# Design review: a nanobody against a Flavobacteriales sulfurtransferase

The starting design is a 119-residue nanobody (VHH) that sits on a largely helical surface of a Flavobacteriales sulfurtransferase, using its three CDR loops and part of its framework. All structures and changes in binding described here are computed, not measured.

Target sequence: MKATIIDVRTVEEFKQSSVQGSLNIPVQEIVQHAEEIKNMEGPIIFCCKSGHRSGLATDYFKGLGVDCSNGGSWLDLM

Starting binder sequence: QVQLVESGGGLVQAGGTLKLSCAASGSISGILAMAWYRQAPGKQRELVASIFFDGGTSYADSVKGRFTISKDNAENTLYLRMNSLKPEDTAVYYCKAYVWRGDRIDEYWGQGTQVTVSS

In silico complex, binder last:
Amino acid sequence: MKATIIDVRTVEEFKQSSVQGSLNIPVQEIVQHAEEIKNMEGPIIFCCKSGHRSGLATDYFKGLGVDCSNGGSWLDLM
Amino acid sequence: QVQLVESGGGLVQAGGTLKLSCAASGSISGILAMAWYRQAPGKQRELVASIFFDGGTSYADSVKGRFTISKDNAENTLYLRMNSLKPEDTAVYYCKAYVWRGDRIDEYWGQGTQVTVSS
């Protein structure tokens, strides 16, 4: 059983290099995906370049009751 | 650079109400989200509530139903209405802004405003 990794970097950053199997939802768009994210099975790990964007996403979704964590840099999840 | 100035803190009896304000100025184009954090003595700073530029809001479990975050975009002012205050809400409350600069988020903090809730 695996966590879902959501990379909240820009599409351009994600296309250059990213964790295999991760999803890309830029942080600017994350709220409009809230229902989709709330319905995902298993824990969610948010990641980005340095952990700041993913920290914002993590805090937001924890307040919505989502089982999620801040994975920090995408490089640390490879 | 962004300046955040909090106001509205003070001493209030348990069960009371306060409204905090945070005025944002400077290079505030690109604010993606704003938030209220708080830090009680001897504890880590914790998220209280957040609001995204598109209006999405989120709250810590400990304040749900009692606190309301809102933002006046014309005035660039963030608010936190705090109802049914409890002594455990006593803390310094900090305003935070997340500003998107195209390839990164810059984070800015206010200096904080003290809220003290007495029994």
């Amino acid at each position: 059983m695996k966590a879902t990794i959501i990379d909240v970097r820009t599409v351009e950053e994600f296309k250059q290099s990213s964790v295999q199997g991760s999803l890309n939802i830029p942080v600017q768009e994350i709220v409009q995906h809230a229902e989709e994210i709330k319905n995902m099975e298993g824990p969610i790990i948010f990641c980005c370049k340095s952990g700041h964007r993913s920290g914002l996403a993590t805090d937001y979704f924890k307040g919505l009751g989502v089982d999620c964590s801040n994975g920090g840099s995408w490089l640390d999840l490879m | 650079q962004v300046q955040l100035v909090e106001s509205g803190g003070g001493l209030v009896q348990a069960g009371g109400t306060l409204k905090l304000s945070c005025a944002a100025s400077g290079s505030i184009s690109g604010i993606l989200a704003m938030a209220w954090y708080r830090q009680a003595p001897g504890k880590q700073r914790e998220l209280v509530a957040s609001i995204f530029f598109d209006g999405g809001t989120s709250y810590a479990d400990s304040v749900k139903g009692r606190f309301t975050i809102s933002k006046d975009n014309a005035e660039n002012t963030l608010y936190l209405r705090m109802n049914s205050l409890k002594p455990e809400d006593t803390a310094v409350y900090y305003c935070k802004a997340y500003v998107w600069r195209g390839d990164r988020i810059d984070e800015y903090w206010g200096q904080g405003t003290q809220v003290t809730v007495s029994s």

Residues are numbered sequentially along each chain, not by an antibody scheme.

The binder's Phe52, in CDR2, lies against a hydrophobic patch formed by target Ile30, Val31, Leu56 and Tyr60. Binder Leu32 and Ala33 in CDR1 and Tyr98 in CDR3 also gather around target Leu56. Further along CDR3, Trp100 covers target Thr10, Gln28 and Arg53, Ile105 leans on that arginine, and Glu107 hydrogen-bonds to target His52. The framework reaches target Asp59 and Gly63.

Each variant is built on and compared with the reference, the best design up to that point.

## p.Ser58Ala + p.Asp103Thr

Introducing p.Ser58Ala + p.Asp103Thr into the binder sharply lowers its predicted affinity for the target. In the reference, CDR2 Ser58 rests on target Tyr60 and hydrogen-bonds to its backbone, while CDR3 Asp103 only grazes target Glu13 and Arg53. Alanine removes a hydroxyl and threonine removes a charge. The variant cannot be placed reliably on the target, so the contacts do not show which mutation is responsible. The starting design remains the reference.

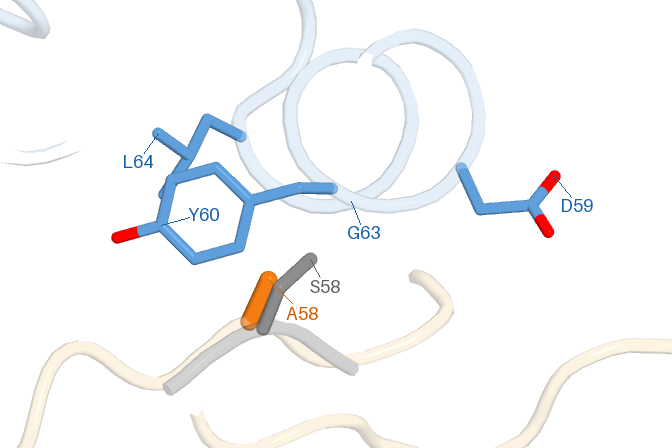
Binder p.Ser58Ala near target Asp59, Tyr60, Gly63 and Leu64, with the old side chain gray, the new one orange and target residues blue. Here and below, any dashes link polar atoms that lie close in one sampled model; a bond that most other predictions lack is treated as absent in the text.

## p.Ser58Ala + p.Trp100Asp

For the binder in complex with the target, p.Ser58Ala + p.Trp100Asp is predicted to be an affinity-enhancing change. Ala58 gives up the serine's hydrogen bond but nestles against target Tyr60, Gly63 and Leu64. In CDR3, Asp100 trades the tryptophan's broad coverage for a hydrogen bond to target Gln28, whose amide is a natural partner for a carboxylate.

The backbone of binder Gly102 also gains a bond to Gln28, although binder Asp103 now sits near the like charge of target Glu13. Better polar pairing may explain the gain, but neither mutation is isolated. Both are carried forward.

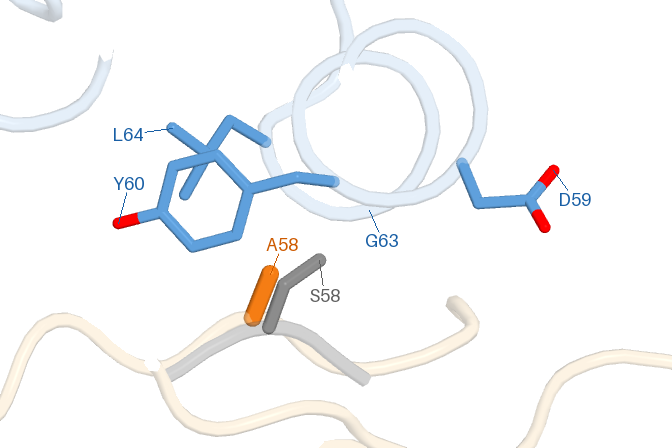
Binder p.Ser58Ala beside target Asp59, Tyr60, Gly63 and Leu64.

## p.Phe52Ile + p.Tyr98Trp

p.Phe52Ile + p.Tyr98Trp on the binder: predicted binding far down against the reference. Phe52 spans target Ile30, Val31, Leu56 and Tyr60, and Tyr98 meets the same leucine. Shrinking one aromatic side chain while enlarging the other probably upsets their fit, though no dependable structure emerges to confirm it. Neither is kept.

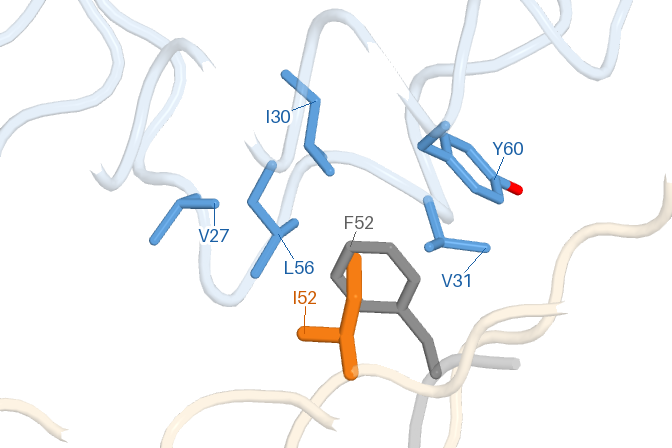
Binder p.Phe52Ile among target Val27, Ile30, Val31, Leu56 and Tyr60.

## p.Phe52Ile + p.Arg104Glu

Introducing p.Phe52Ile + p.Arg104Glu greatly lowers the binder's computed affinity. Binder Tyr98 is intact this time, and the second mutation reverses the charge of a CDR3 residue that only brushes target Arg53. The binding mode is again unresolved. Suspicion falls on the lost phenyl ring, although the charge reversal may contribute. The reference stands.

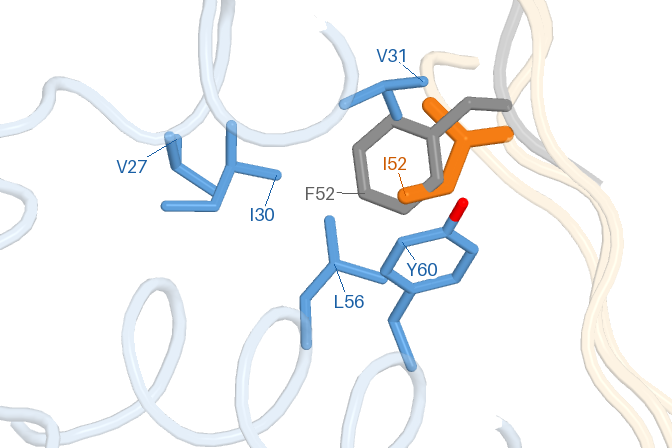
Binder p.Phe52Ile facing target Val27, Ile30, Val31, Leu56 and Tyr60.

## p.Phe52Ile + p.Ile105Leu

In the modelled complex, p.Phe52Ile + p.Ile105Leu is a strongly affinity-reducing change, and it is dropped. Binder Ile105 lies against target Arg53 and Leu56 in the reference, and leucine is a mild replacement, yet the variant finds no convincing placement. With p.Phe52Ile faring poorly beside three different partners, the likely reason is that a shorter, branched side chain cannot cover the patch as a flat ring does.

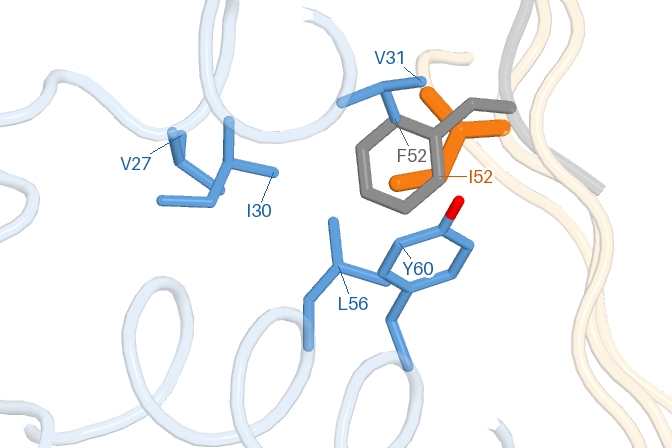
Binder p.Phe52Ile with target Val27, Ile30, Val31, Leu56 and Tyr60.

## p.Arg104Glu + p.Glu107Asp

p.Arg104Glu + p.Glu107Asp on the binder: expected binding steeply down from the reference. Glu104 exchanges the arginine's marginal contact with target Arg53 for a hydrogen bond to target Ser50. The shorter Asp107, however, loses the bond to target His52 and finds no stable partner. That loss or the loop's added negative charge could be the cost, and the pair is discarded.

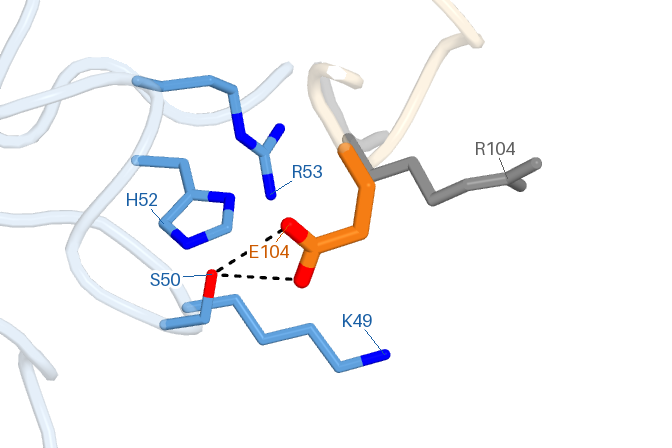
Binder p.Arg104Glu near target Lys49, Ser50, His52 and Arg53.

## p.Asp103Thr

Introducing p.Asp103Thr alone lowers the binder's predicted affinity. Threonine replaces a like-charge approach to target Glu13 with a packing contact and preserves the backbone hydrogen bond to target Arg53. This looks favorable, so the contacts do not explain the result. The aspartate may benefit from the arginine's nearby positive charge or help shape CDR3, and it stays.

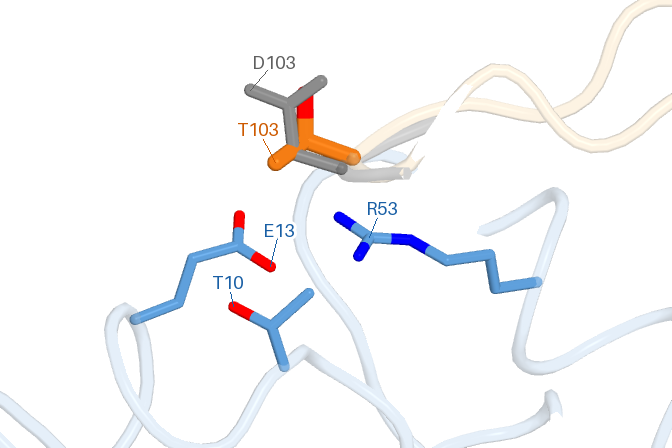
Binder p.Asp103Thr beside target Thr10, Glu13 and Arg53.

## p.Tyr98Phe + p.Asp100Glu

For the bound nanobody, p.Tyr98Phe + p.Asp100Glu is computed to be a heavily affinity-reducing change. One mutation strips the hydroxyl from the ring lying on target Leu56, and the other lengthens the acid bonded to target Gln28. Both are conservative, which suggests tight geometric demands in this part of CDR3. No trustworthy structure is available to separate their effects, and neither is retained.

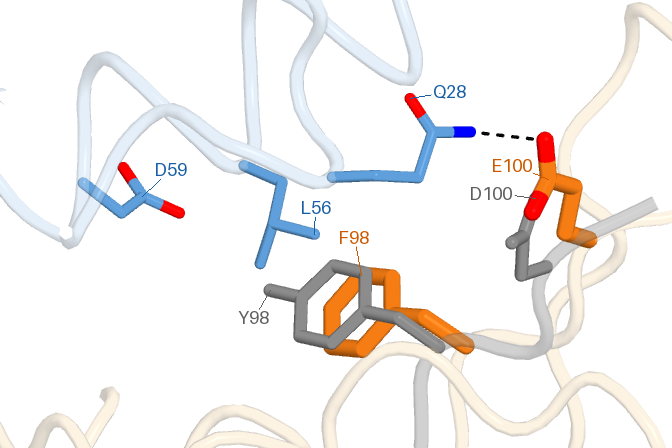
Binder p.Tyr98Phe + p.Asp100Glu with target Gln28, Leu56 and Asp59.

## p.Ile105Leu

p.Ile105Leu on the binder: predicted binding about level with the reference. Leucine sits against target Arg53 and Leu56 as isoleucine does, so either branching pattern appears to serve. This strengthens the case that p.Phe52Ile drives the loss when the two are paired. The reference keeps Ile105.

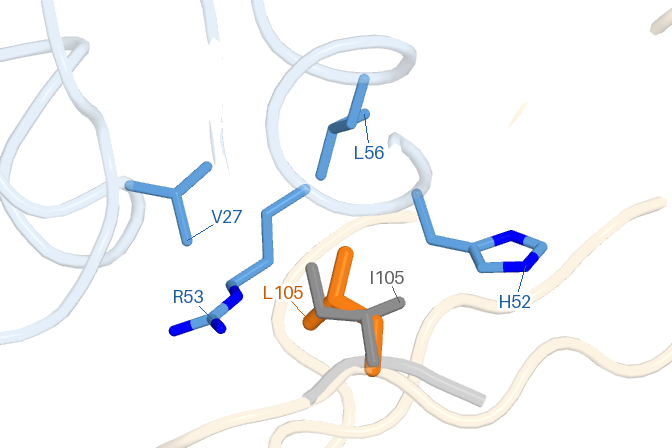
Binder p.Ile105Leu near target Val27, His52, Arg53 and Leu56.

## p.Asp54Pro + p.Thr57Gly

Introducing p.Asp54Pro + p.Thr57Gly into CDR2 raises the binder's predicted affinity. The new residues contribute little direct contact: Pro54 skims target Val31, where aspartate packs more closely, and Gly57 retains only the threonine's faint touch on target Leu64.

The gains appear in their neighbors. Binder Phe52 now reaches target Val27, the backbone of binder Gly56 hydrogen-bonds to target Tyr60, and binder Tyr59 pairs backbone to backbone with target Gly63. Proline restricts a backbone and glycine frees it, so the pair plausibly lets the loop settle into a better fit. Both join the reference.

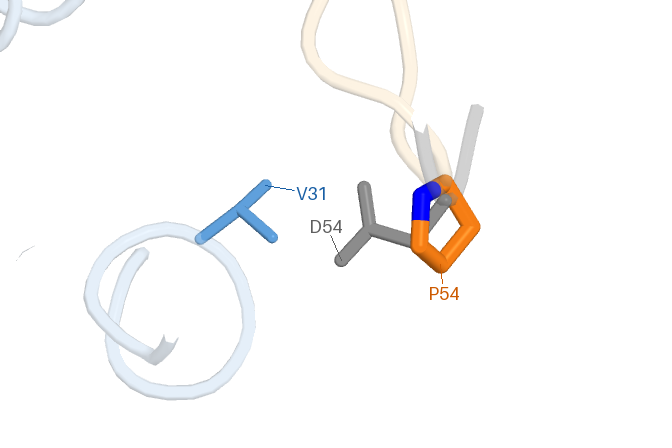
Binder p.Asp54Pro beside target Val31.

## p.Tyr98Trp

For the binder on its target, p.Tyr98Trp is predicted to be a severely affinity-reducing change. Tryptophan still meets target Leu56, and binder Leu32 and Glu107 gain packing on target Leu56 and His52, respectively. However, the backbone bonds from binder Gly102 to target Gln28 and from binder Asp103 to target Arg53 disappear. The larger ring seems to displace CDR3 at a cost that extra packing cannot repay, and tyrosine stays.

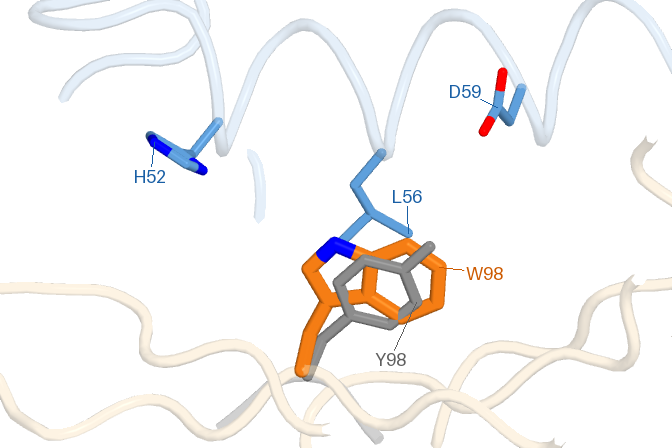
Binder p.Tyr98Trp with target His52, Leu56 and Asp59.

## p.Glu107Asp

p.Glu107Asp on the binder: computed binding up on the reference. Glu107 by now makes only glancing contact with target His52, whereas the shorter aspartate hydrogen-bonds to it. Binder Ile105 adds a backbone bond to the same histidine while letting go of target Leu56. The mutation is carried forward.

In the earlier pairing with p.Arg104Glu, this same aspartate has no steady partner. Its value therefore seems to depend on context, whether that is the residue at binder position 104 or the altered CDR2.

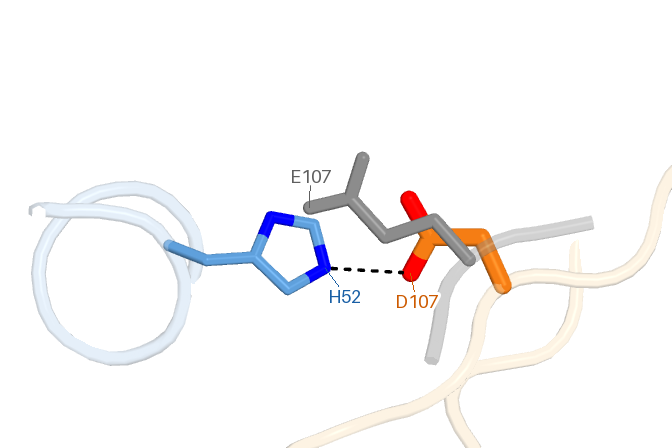
Binder p.Glu107Asp beside target His52.

## p.Gly56His + p.Arg104Ala

Introducing p.Gly56His + p.Arg104Ala leaves the binder's expected affinity about the same. Binder residue 56 bonds to target Tyr60 through its backbone, which histidine preserves, and Ala104 is as marginal to target Arg53 as the arginine is. Neither side chain appears to do much at the interface. The reference is unchanged.

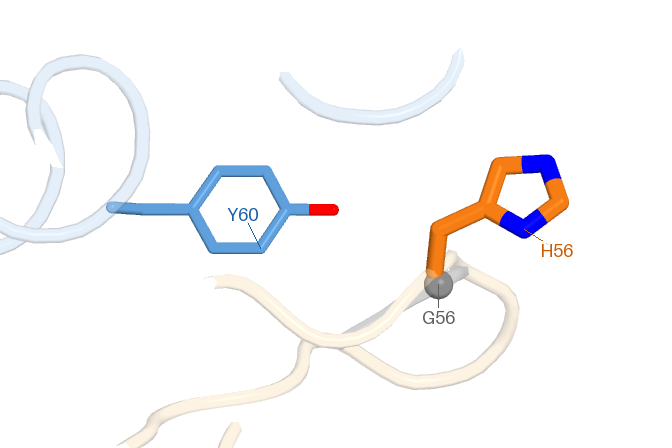
Binder p.Gly56His next to target Tyr60.

## p.Tyr98Val

In the modelled complex, p.Tyr98Val is a strongly affinity-reducing change. Valine keeps contact with target Leu56, but binder Ala33 loses it, binder Leu32 leaves target Val27, and binder Gly102 loses its backbone bond to target Gln28. Since both larger and smaller replacements disturb other contacts, the tyrosine probably acts as a spacer that positions CDR1 and CDR3. It is retained.

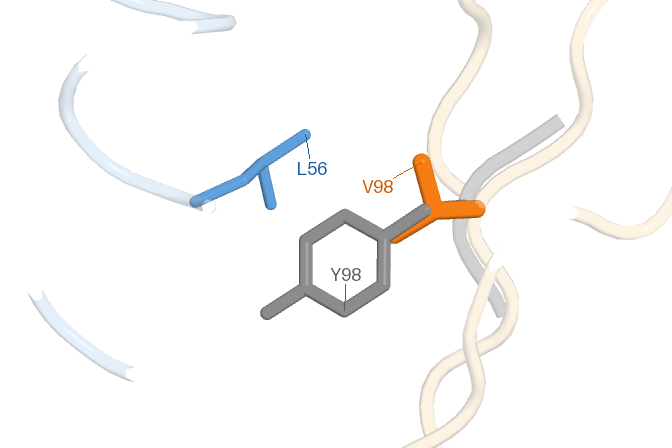
Binder p.Tyr98Val next to target Leu56.

## p.Leu32Tyr + p.Ser50Thr

p.Leu32Tyr + p.Ser50Thr on the binder: predicted binding far below the reference. Leu32 in CDR1 fits against target Val27 and Gln28, while Ser50 in CDR2 just reaches target Tyr60. Both mutations add bulk, so crowding is plausible, but the variant's placement is too uncertain to show it. Neither is adopted.

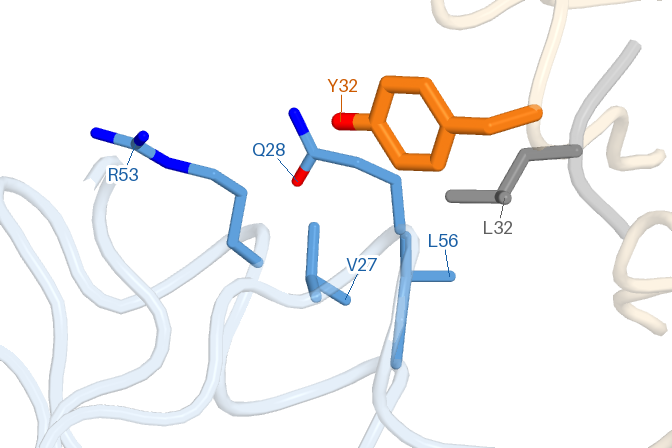
Binder p.Leu32Tyr among target Val27, Gln28, Arg53 and Leu56.

## p.Tyr59Trp + p.Gly102Lys

Introducing p.Tyr59Trp + p.Gly102Lys greatly lowers the binder's computed affinity. Trp59 keeps the backbone bond to target Gly63 and Lys102 keeps the one to target Gln28, so the contacts leave the loss unexplained. Lysine might strain a turn suited to glycine, or tryptophan might fit poorly within the binder. The pair is set aside.

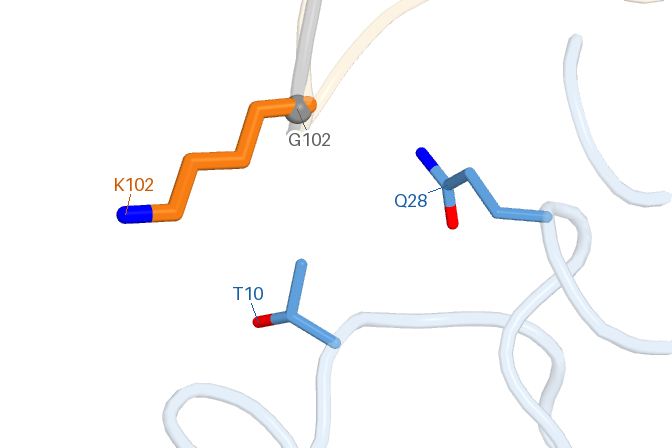
Binder p.Gly102Lys near target Thr10 and Gln28.

## p.Tyr98Ala + p.Asp100Arg

For the bound nanobody, p.Tyr98Ala + p.Asp100Arg is predicted to be a sharply affinity-reducing change. Alanine deletes the ring resting on target Leu56, and arginine puts a long cation where a short acid bonds to target Gln28. Either could be damaging, and no reliable complex emerges to distinguish them. The reference holds.

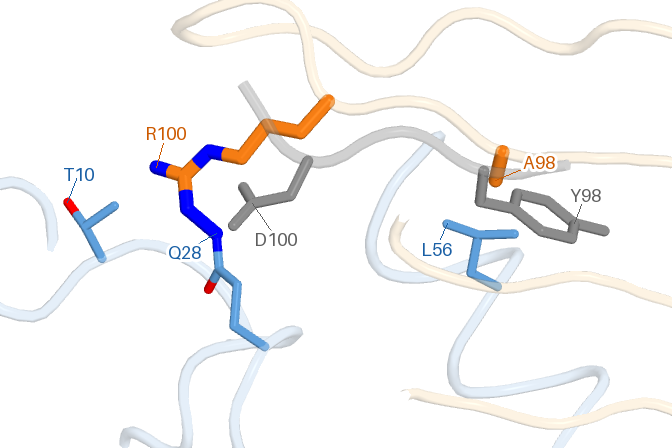
Binder p.Tyr98Ala + p.Asp100Arg with target Thr10, Gln28 and Leu56.

## p.Ser50Gly + p.Gly57Arg

p.Ser50Gly + p.Gly57Arg on the binder: modelled binding far down against the reference. Gly50 loses the serine's light contact with target Tyr60, and Arg57 grazes that tyrosine instead of target Leu64. The binder shifts, losing the CDR2 backbone bonds to target Tyr60 and Gly63 and the contact of its Ala33 with target Leu56. The pair may undo the CDR2 shape gained earlier, and it is not kept.

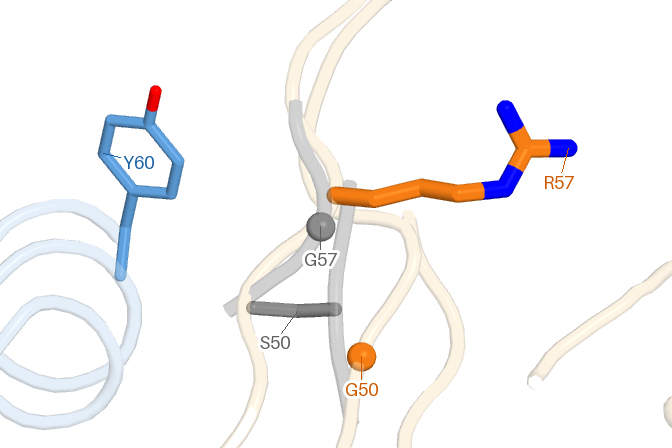
Binder p.Ser50Gly + p.Gly57Arg around target Tyr60.

## The resulting design

The best design carries p.Asp54Pro + p.Thr57Gly + p.Ser58Ala + p.Trp100Asp + p.Glu107Asp. It is predicted to bind far better than the starting design, and its interface is modelled with confidence.

Final binder sequence: QVQLVESGGGLVQAGGTLKLSCAASGSISGILAMAWYRQAPGKQRELVASIFFPGGGAYADSVKGRFTISKDNAENTLYLRMNSLKPEDTAVYYCKAYVDRGDRIDDYWGQGTQVTVSS

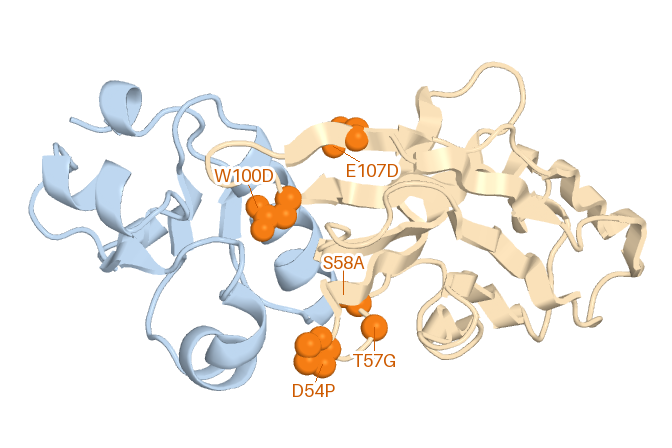
The whole final complex, with the target pale blue, the binder pale orange and side chains that differ from the start shown as orange spheres.

## What this target wants from a binder

The predictions favor a closely fitted hydrophobic center. Binder Phe52 covers target Val27, Ile30, Val31, Leu56 and Tyr60, supported by binder Leu32, Ala33 and Tyr98. Position 52 appears to need its aromatic ring, and position 98 prefers tyrosine to either tryptophan or valine.

Around that center, they favor small residues and backbone hydrogen bonds. In CDR2, the combination of Pro54, Gly57 and Ala58 suits the target surface at Tyr60, Gly63 and Leu64. In CDR3, the short acids Asp100 and Asp107 pair with target Gln28 and His52, while the backbones of binder Gly102, Asp103 and Ile105 engage target Gln28, Arg53 and His52, respectively. Aspartate is preferred to threonine at binder position 103 despite the nearby target Glu13.

The predictions tolerate p.Ile105Leu and p.Gly56His + p.Arg104Ala. They argue against resizing binder residues 52 and 98. They also counsel caution over bulky side chains at binder positions 32, 57, 100 and 102 and an acid at 104, though that evidence comes only from paired mutations.